# Fitting a nanobody to a helical face of a STAS/SEC14 protein

How do you cover a greasy patch while satisfying the polar groups around it? That was the problem posed by a STAS/SEC14 domain-containing protein from Hymenobacteraceae, whose helices displayed leucine, valine and methionine alongside hydroxyls, amides and charges of both signs.

Here is the target: MSQLTTAHATMSWREEDSVLIAKWCGAVFSRELKQIAQALLEKTQEFKLNKWFLHLEEMQDIDFQDENWLSTVWLENFLSLPIYKLALIPSQYLDNQMSIEQLIKVAQVMKPLEVQYFTEEQEALSWLNEKANTDPLAYFTQN

And here is the starting nanobody: EVQLVESGGGVVQPGGSLRLSCVASRITVSDSYMAWYRQTPGNQRDWLATILRNGSTGYADSVKGRFTVSRDNAKNTVYLQMNSLRPEDTALYYCRDILGDYWGQGTLVTVSS

Computed backbone of the complex, before any changes:
Amino acid sequence: MSQLTTAHATMSWREEDSVLIAKWCGAVFSRELKQIAQALLEKTQEFKLNKWFLHLEEMQDIDFQDENWLSTVWLENFLSLPIYKLALIPSQYLDNQMSIEQLIKVAQVMKPLEVQYFTEEQEALSWLNEKANTDPLAYFTQN
Amino acid sequence: EVQLVESGGGVVQPGGSLRLSCVASRITVSDSYMAWYRQTPGNQRDWLATILRNGSTGYADSVKGRFTVSRDNAKNTVYLQMNSLRPEDTALYYCRDILGDYWGQGTLVTVSS
Repeated sequence: MSQLTTAHATMSWREEDSVLIAKWCGAVFSRELKQIAQALLEKTQEFKLNKWFLHLEEMQDIDFQDENWLSTVWLENFLSLPIYKLALIPSQYLDNQMSIEQLIKVAQVMKPLEVQYFTEEQEALSWLNEKANTDPLAYFTQN
Repeated sequence: EVQLVESGGGVVQPGGSLRLSCVASRITVSDSYMAWYRQTPGNQRDWLATILRNGSTGYADSVKGRFTVSRDNAKNTVYLQMNSLRPEDTALYYCRDILGDYWGQGTLVTVSS
């Protein structure tokens, strides 16, 4: 399993499950936020991943410039990715969760994206690895 | 109060073109995620196109290559250029501010001979 670690977040991916996992483990400054957000895009593209799990419980405030960058430049690049399932453990901080939910709302308008919220990691991962009824290619490619 | 006012609908022959306009008030279209939808009777509104805050655009497969969304920030207006129109494009067309969940009243496009 490949992994990227910053001071306050971890990212790992499993090609065999086509899943990327990102977990915030503390307060994240603007540079670290952009590093993790950019790595989400790059690893998804490089390894052709199609499912994300984001563990955001410890994610703290996103400043205005970072929110603007996420909602413009980053979002445009996200929309070009083949992600069709997104599992989240939501941020415990209301303003962060509202910002994230706004990005999700726009993405769901523009692409088929199944989103579900969880309280525990094991449930999120189990749901991501279910055969998706909303992924018609997966329906036709299984034995 | 936010208002979105669509115009430019009408009757056009198959293969023809129309340009729809959506004039916004009390929001700034360049700061918003603006989208076009259409609806036939008895059906849900179908997403067609979105213009992001940075000007990038996205389209539903059914209209990609035929429809173009754009905006004029000085006029606070979003456009939908519709080319190569087909009878199945006949619908009531709406613009939407996605995050504010504001909708216009709709403008009717009829494609028939």

Every structure and binding effect you will meet was computed, and however believable, none was measured. Numbering runs sequentially along each chain and follows no antibody scheme.

At the outset, the binder's CDR2 lay against target Ser71, Thr72 and Glu76 and reached Leu79 and Met110. CDR3 met target Gln102, Lys105, Val106 and Val109. Binder Tyr33 spanned the two helical stretches, while framework Trp47 covered target Val109 and Met110. Each variant was compared with the best design up to that point, which we'll call the parent sequence.

## Arg53Tyr

Arg53Tyr in the binder was expected to lower affinity for the target. This CDR2 arginine had hydrogen-bonded to target Ser71 and rested against Thr72. With tyrosine, no reliable binding arrangement emerged. Perhaps a rigid ring could not reproduce the reach of a flexible hydrogen-bond donor. The arginine stayed.

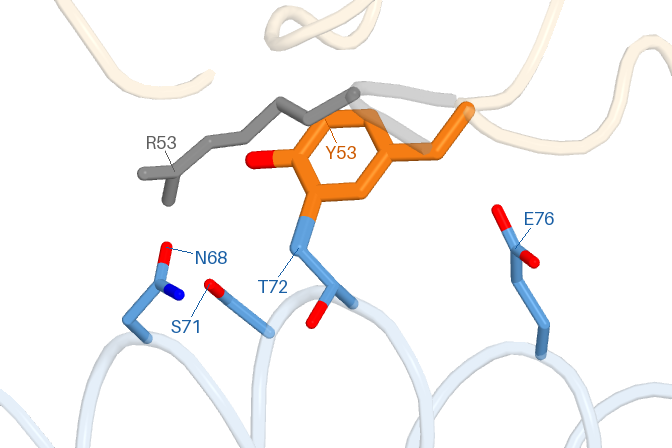
Arg53Tyr is shown with the old side chain in gray, the new one in orange, and target Asn68, Ser71, Thr72 and Glu76 in blue. The close-ups each come from a single predicted structure, whose polar contacts are dashed; the discussion ignores those that don't recur across predictions.

## Asn54His

Modeling suggested that, upon Asn54His, the binder gained affinity for the target. The CDR2 asparagine had touched target Thr72 and hydrogen-bonded to Glu76. Histidine kept only the Thr72 contact, and binder Tyr33 lost its packing against target Ser71. A ring may suit the threonine's surface, but the contacts alone did not explain the gain. His54 entered the parent sequence.

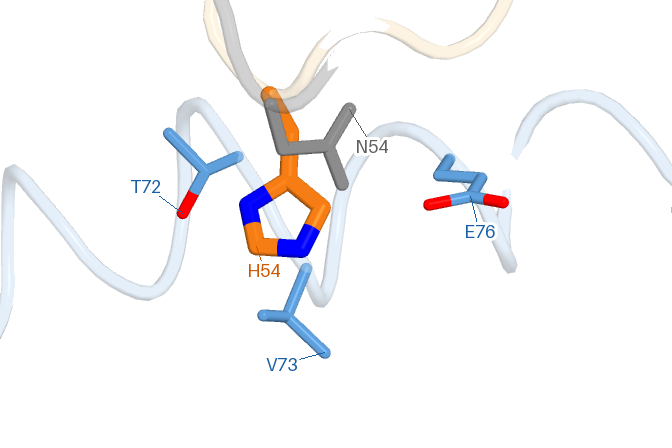
Asn54His appears beside target Thr72, Val73 and Glu76.

## Tyr33Leu

The computed verdict on Tyr33Leu was greatly reduced binding. In CDR1, tyrosine had done two jobs, hydrogen-bonding to the backbone of target Ser71 and lying against Leu75 and Val106. The leucine variant could not be placed with confidence. Leucine has neither a ring nor a polar group, so hydrophobicity alone was apparently insufficient here.

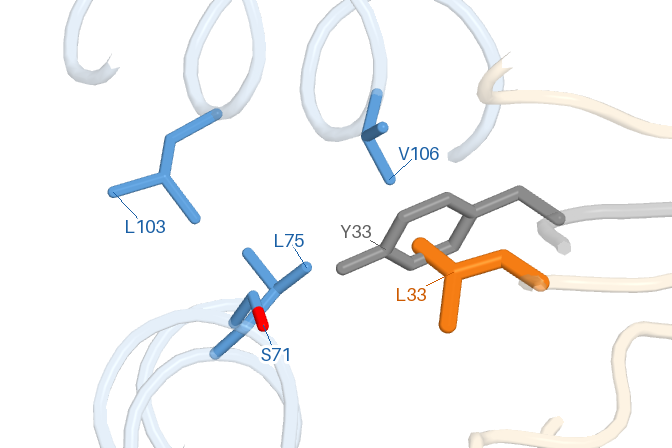
Tyr33Leu is drawn with target Ser71, Leu75, Leu103 and Val106.

## Tyr33Met + Leu52Ile

Tyr33Met + Leu52Ile was expected to lower affinity sharply. Methionine lacked the hydroxyl that had reached the backbone of target Ser71, while isoleucine moved the branch point of a CDR2 side chain nestled against target Glu76, Leu79 and Met110. The resulting complex was uncertain, and either swap could have been responsible.

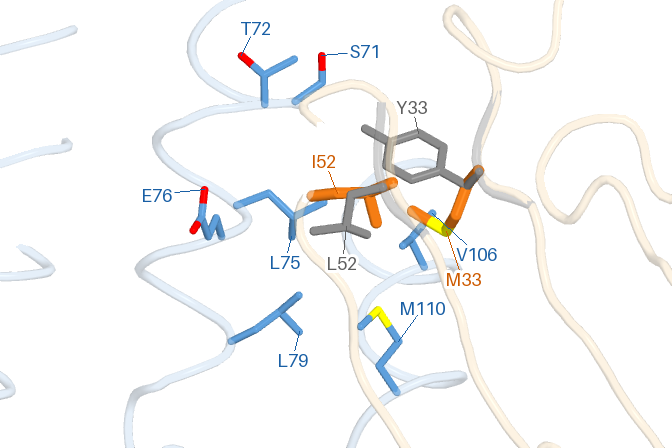
Tyr33Met + Leu52Ile is overlaid on the parent's pose, near target Ser71, Leu75, Glu76, Leu79 and Met110.

## Leu99Gln

Upon Leu99Gln, modeling suggested, the binder lost much of its affinity. This CDR3 leucine had leaned on target Gln102, Lys105 and Val106, and glutamine left the binder without a dependable position. Remember that even polar side chains have hydrocarbon stems. Together with the valine, those stems probably made a surface better suited to leucine than to an amide.

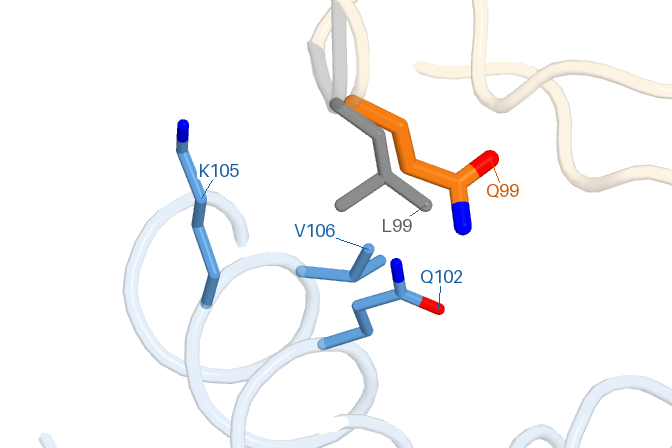
Leu99Gln is superimposed on the parent's pose beside target Gln102, Lys105 and Val106.

## Tyr33Arg + Leu99Asp

For Tyr33Arg + Leu99Asp, the predicted verdict was far weaker binding. Both original residues had touched target Val106, and both were replaced by charged groups. No convincing complex formed in the model. The cost of stripping water from charges beside a valine is a plausible cause, although the two effects could not be separated.

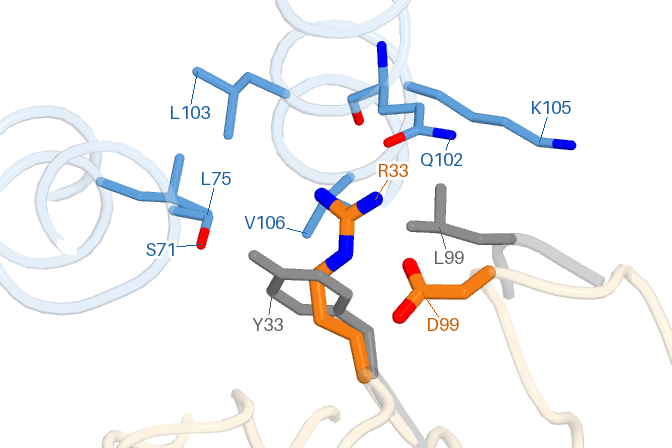
Tyr33Arg + Leu99Asp is laid onto the parent's pose, with target Ser71, Leu75, Gln102, Lys105 and Val106.

## Arg96Gln + Asp101Pro

Arg96Gln + Asp101Pro in the binder's CDR3 was expected to raise affinity for the target. Binder Arg96 had held a positive charge close to target Lys105, while binder Asp101 had formed a salt bridge with that same lysine. Neither replacement made a lasting target contact, but binder Ile98 picked up packing against target Val106.

So a salt bridge was lost and the prediction still improved. Relief of repulsion may have outweighed it, or proline may have shaped the loop favorably. Both swaps joined His54 in the parent sequence.

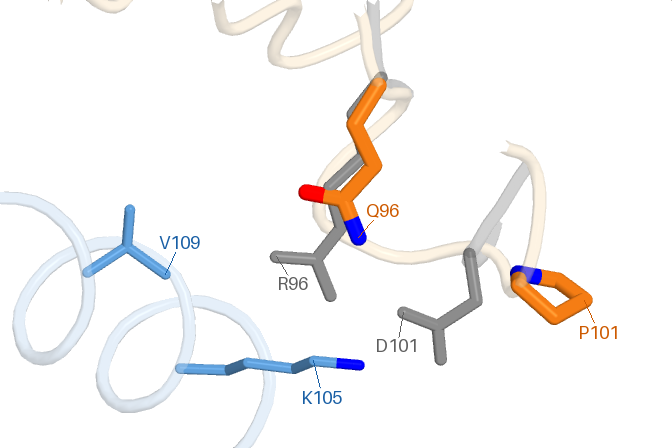
Arg96Gln + Asp101Pro is shown with target Lys105 and Val109.

## Gly58Asp

Modeling suggested that Gly58Asp cost the binder a great deal of affinity. The CDR2 glycine had only grazed target Met110, whereas aspartate pressed against it. Why would more contact hurt? A carboxylate is a poor partner for methionine's nonpolar side chain, and glycine may also have allowed a backbone shape that aspartate resisted.

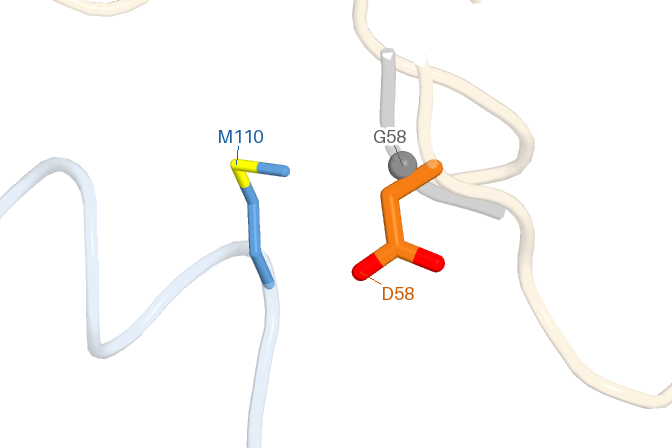
Gly58Asp appears next to target Met110.

## Thr50Phe

The modelled verdict on Thr50Phe was severely reduced binding. The small CDR2 threonine had already sat against target Met110, and with phenylalanine the binder found no trustworthy fit. Aromatic rings often pair well with methionine, so the likelier trouble was a lack of room.

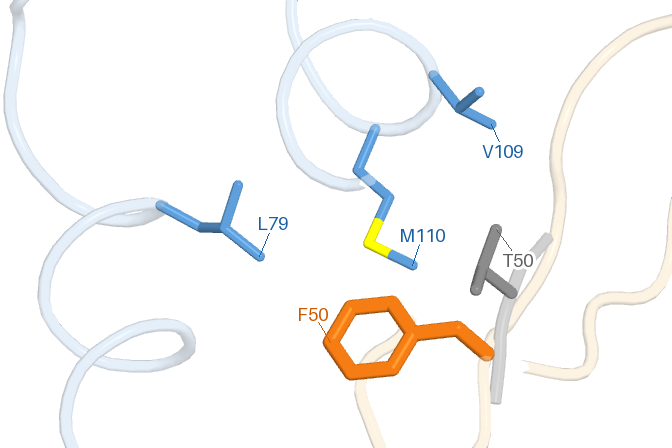
Thr50Phe is drawn with target Leu79, Val109 and Met110.

## Tyr33His + Ser56Tyr

Tyr33His + Ser56Tyr was expected to increase the binder's affinity. Histidine preserved the hydrogen bond to the backbone of target Ser71 and the contact with Val106, though not that with Leu75. In CDR2, Tyr56 still lay against target Glu76 but gave up serine's hydrogen bond to it. Binder His54 now bonded to that glutamate, while binder Leu52 eased away from target Glu76 and Met110.

Unlike the earlier replacements at position 33, histidine offered both a ring and a hydrogen-bond donor, which may be why it was accommodated. Neither swap could be credited alone, and both were carried forward.

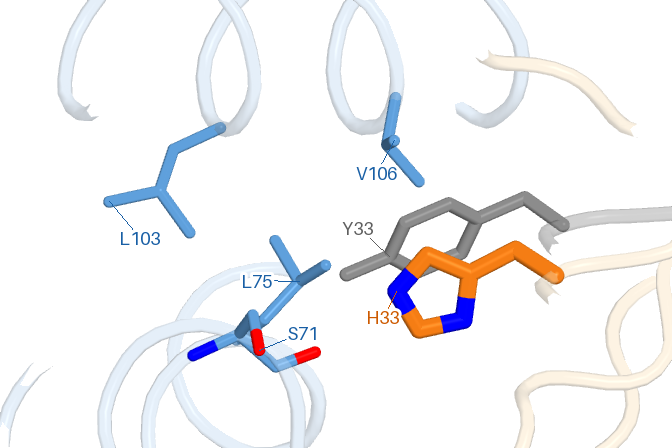
Tyr33His is shown among target Ser71, Leu75, Leu103 and Val106.

## Arg53Ile + His54Tyr

Modeling indicated that, upon Arg53Ile + His54Tyr, the binder suffered a large loss of affinity. In the parent sequence, Arg53 had hydrogen-bonded to target Asn68 and Ser71 and touched Thr72, but isoleucine made no persistent contact. Tyr54 stayed against target Thr72 and hydrogen-bonded to Asn68 instead of Glu76. Binder Leu52 and Tyr56 gained packing against target Met110 and Leu79, respectively, which apparently could not repay the lost polar bonds.

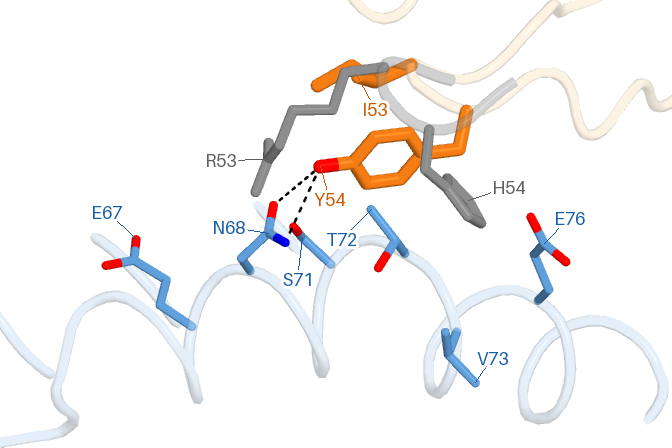
Arg53Ile + His54Tyr appears with target Asn68, Ser71, Thr72 and Glu76.

## Leu52Tyr + Arg53Tyr

The predicted verdict on Leu52Tyr + Arg53Tyr was much poorer binding. By now, binder Leu52 only brushed target Leu75, Val106 and Met110, but light contact need not mean space for a ring. The variant, whose placement was unresolved, also lacked the arginine that bonded to target Asn68 and Ser71. Arg53Tyr had been unfavorable alone, so it probably contributed.

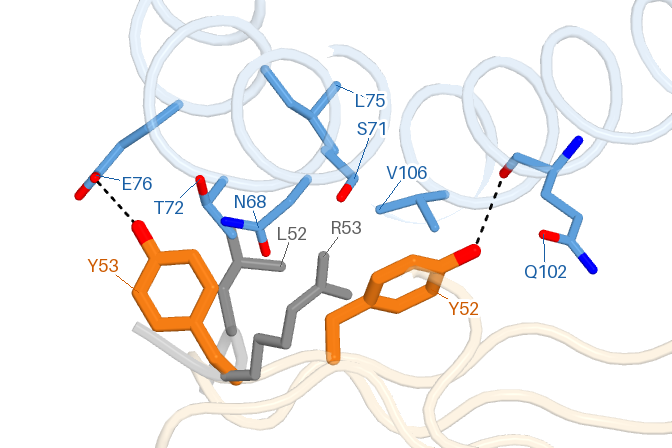
Leu52Tyr + Arg53Tyr is drawn near target Asn68, Ser71, Thr72, Leu75 and Val106.

## Tyr56Arg + Leu99Tyr

Tyr56Arg + Leu99Tyr was expected to cut affinity steeply. Binder Tyr56 had rested on target Glu76, so you might have anticipated a salt bridge from arginine, yet there was no credible complex in which to look for one. Tyrosine may have been too bulky for Leu99's place against target Gln102, Lys105 and Val106, or the ring at position 56 may have been missed.

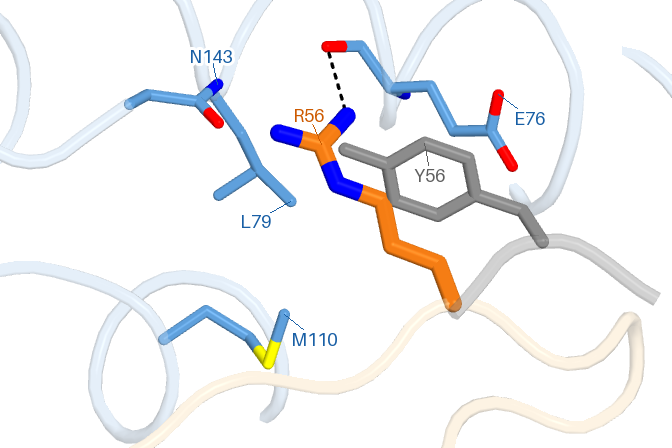
Tyr56Arg is shown with target Glu76, Leu79, Met110 and Asn143.

## Thr50Asp + Ile98Leu

With Thr50Asp + Ile98Leu, modeling suggested, the binder lost affinity heavily. Thr50 had touched target Met110, while Ile98 in CDR3 had contacted target Val106 and Val109 and bonded through its own backbone to Lys105. The new contacts could not be established. A charge beside the methionine could have been costly, as could altered branching against the valines.

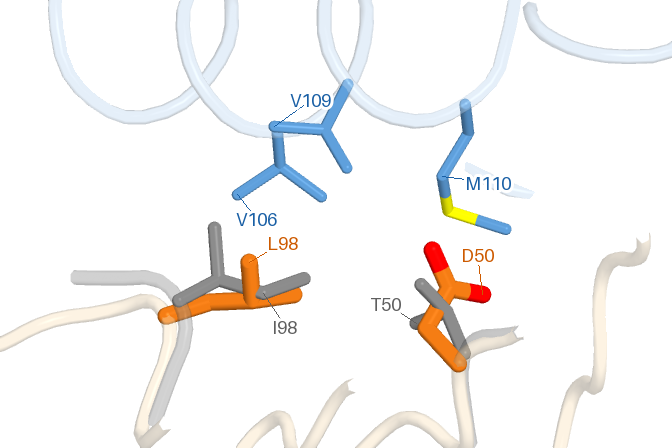
Thr50Asp + Ile98Leu is overlaid on the parent's pose beside target Val106, Val109 and Met110.

## Arg53Lys + Leu99Lys

The computed verdict on Arg53Lys + Leu99Lys was drastically reduced binding, with no well-defined arrangement of the two proteins. At position 53, lysine kept the charge but lacked arginine's forked set of donors for target Asn68 and Ser71. At position 99, it introduced a charge where leucine had met target Lys105 and Val106. Either mismatch might have mattered, and the parent sequence stood.

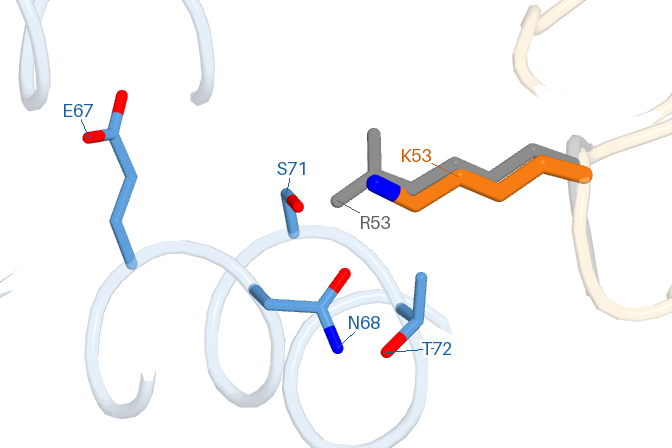
Arg53Lys is laid onto the parent's pose near target Glu67, Asn68, Ser71 and Thr72.

## What this target wants from a binder

The best design overall carried Tyr33His + Asn54His + Ser56Tyr + Arg96Gln + Asp101Pro. It was predicted to bind far better than the starting nanobody, and its interface was modelled with confidence.

Here is its sequence: EVQLVESGGGVVQPGGSLRLSCVASRITVSDSHMAWYRQTPGNQRDWLATILRHGYTGYADSVKGRFTVSRDNAKNTVYLQMNSLRPEDTALYYCQDILGPYWGQGTLVTVSS

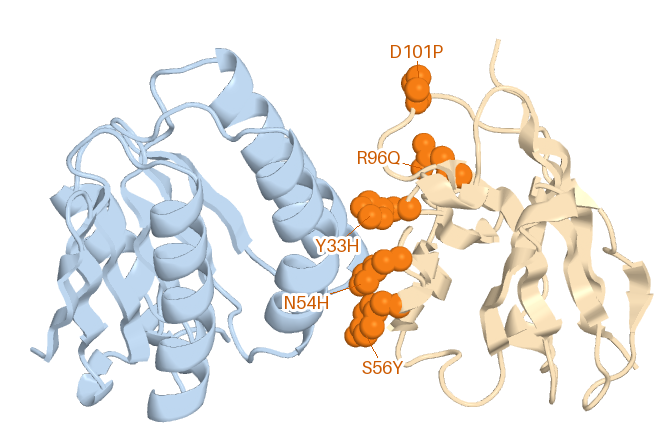
The whole final complex is shown with the target in pale blue, the binder in pale orange, and side chains that differ from the start as orange spheres.

So what should you take home? On the polar side of the site, the predictions favored arginine at binder position 53, bonding to target Asn68 and Ser71, with histidine at 54 against target Thr72 and Glu76 and tyrosine at 56 against that same glutamate. At binder position 33, they favored a ring able to hydrogen-bond to the backbone of target Ser71 while touching Val106.

On the greasy side, the favored designs kept binder Ile98 and Leu99 around target Val106, and a compact, uncharged Thr50 against target Met110. Binder Trp47 covered target Val109 and Met110, though it was never varied. Near target Lys105, the neutral binder pair Gln96 and Pro101 was preferred to the original charged pair.

The predictions argued against bulk at binder position 50, acids facing target Met110, polar or charged replacements for binder Leu99, and giving up binder Arg53, although several of these warnings rested on paired swaps. Across this site, they seemed to favor well-matched chemistry and size over simply adding contact.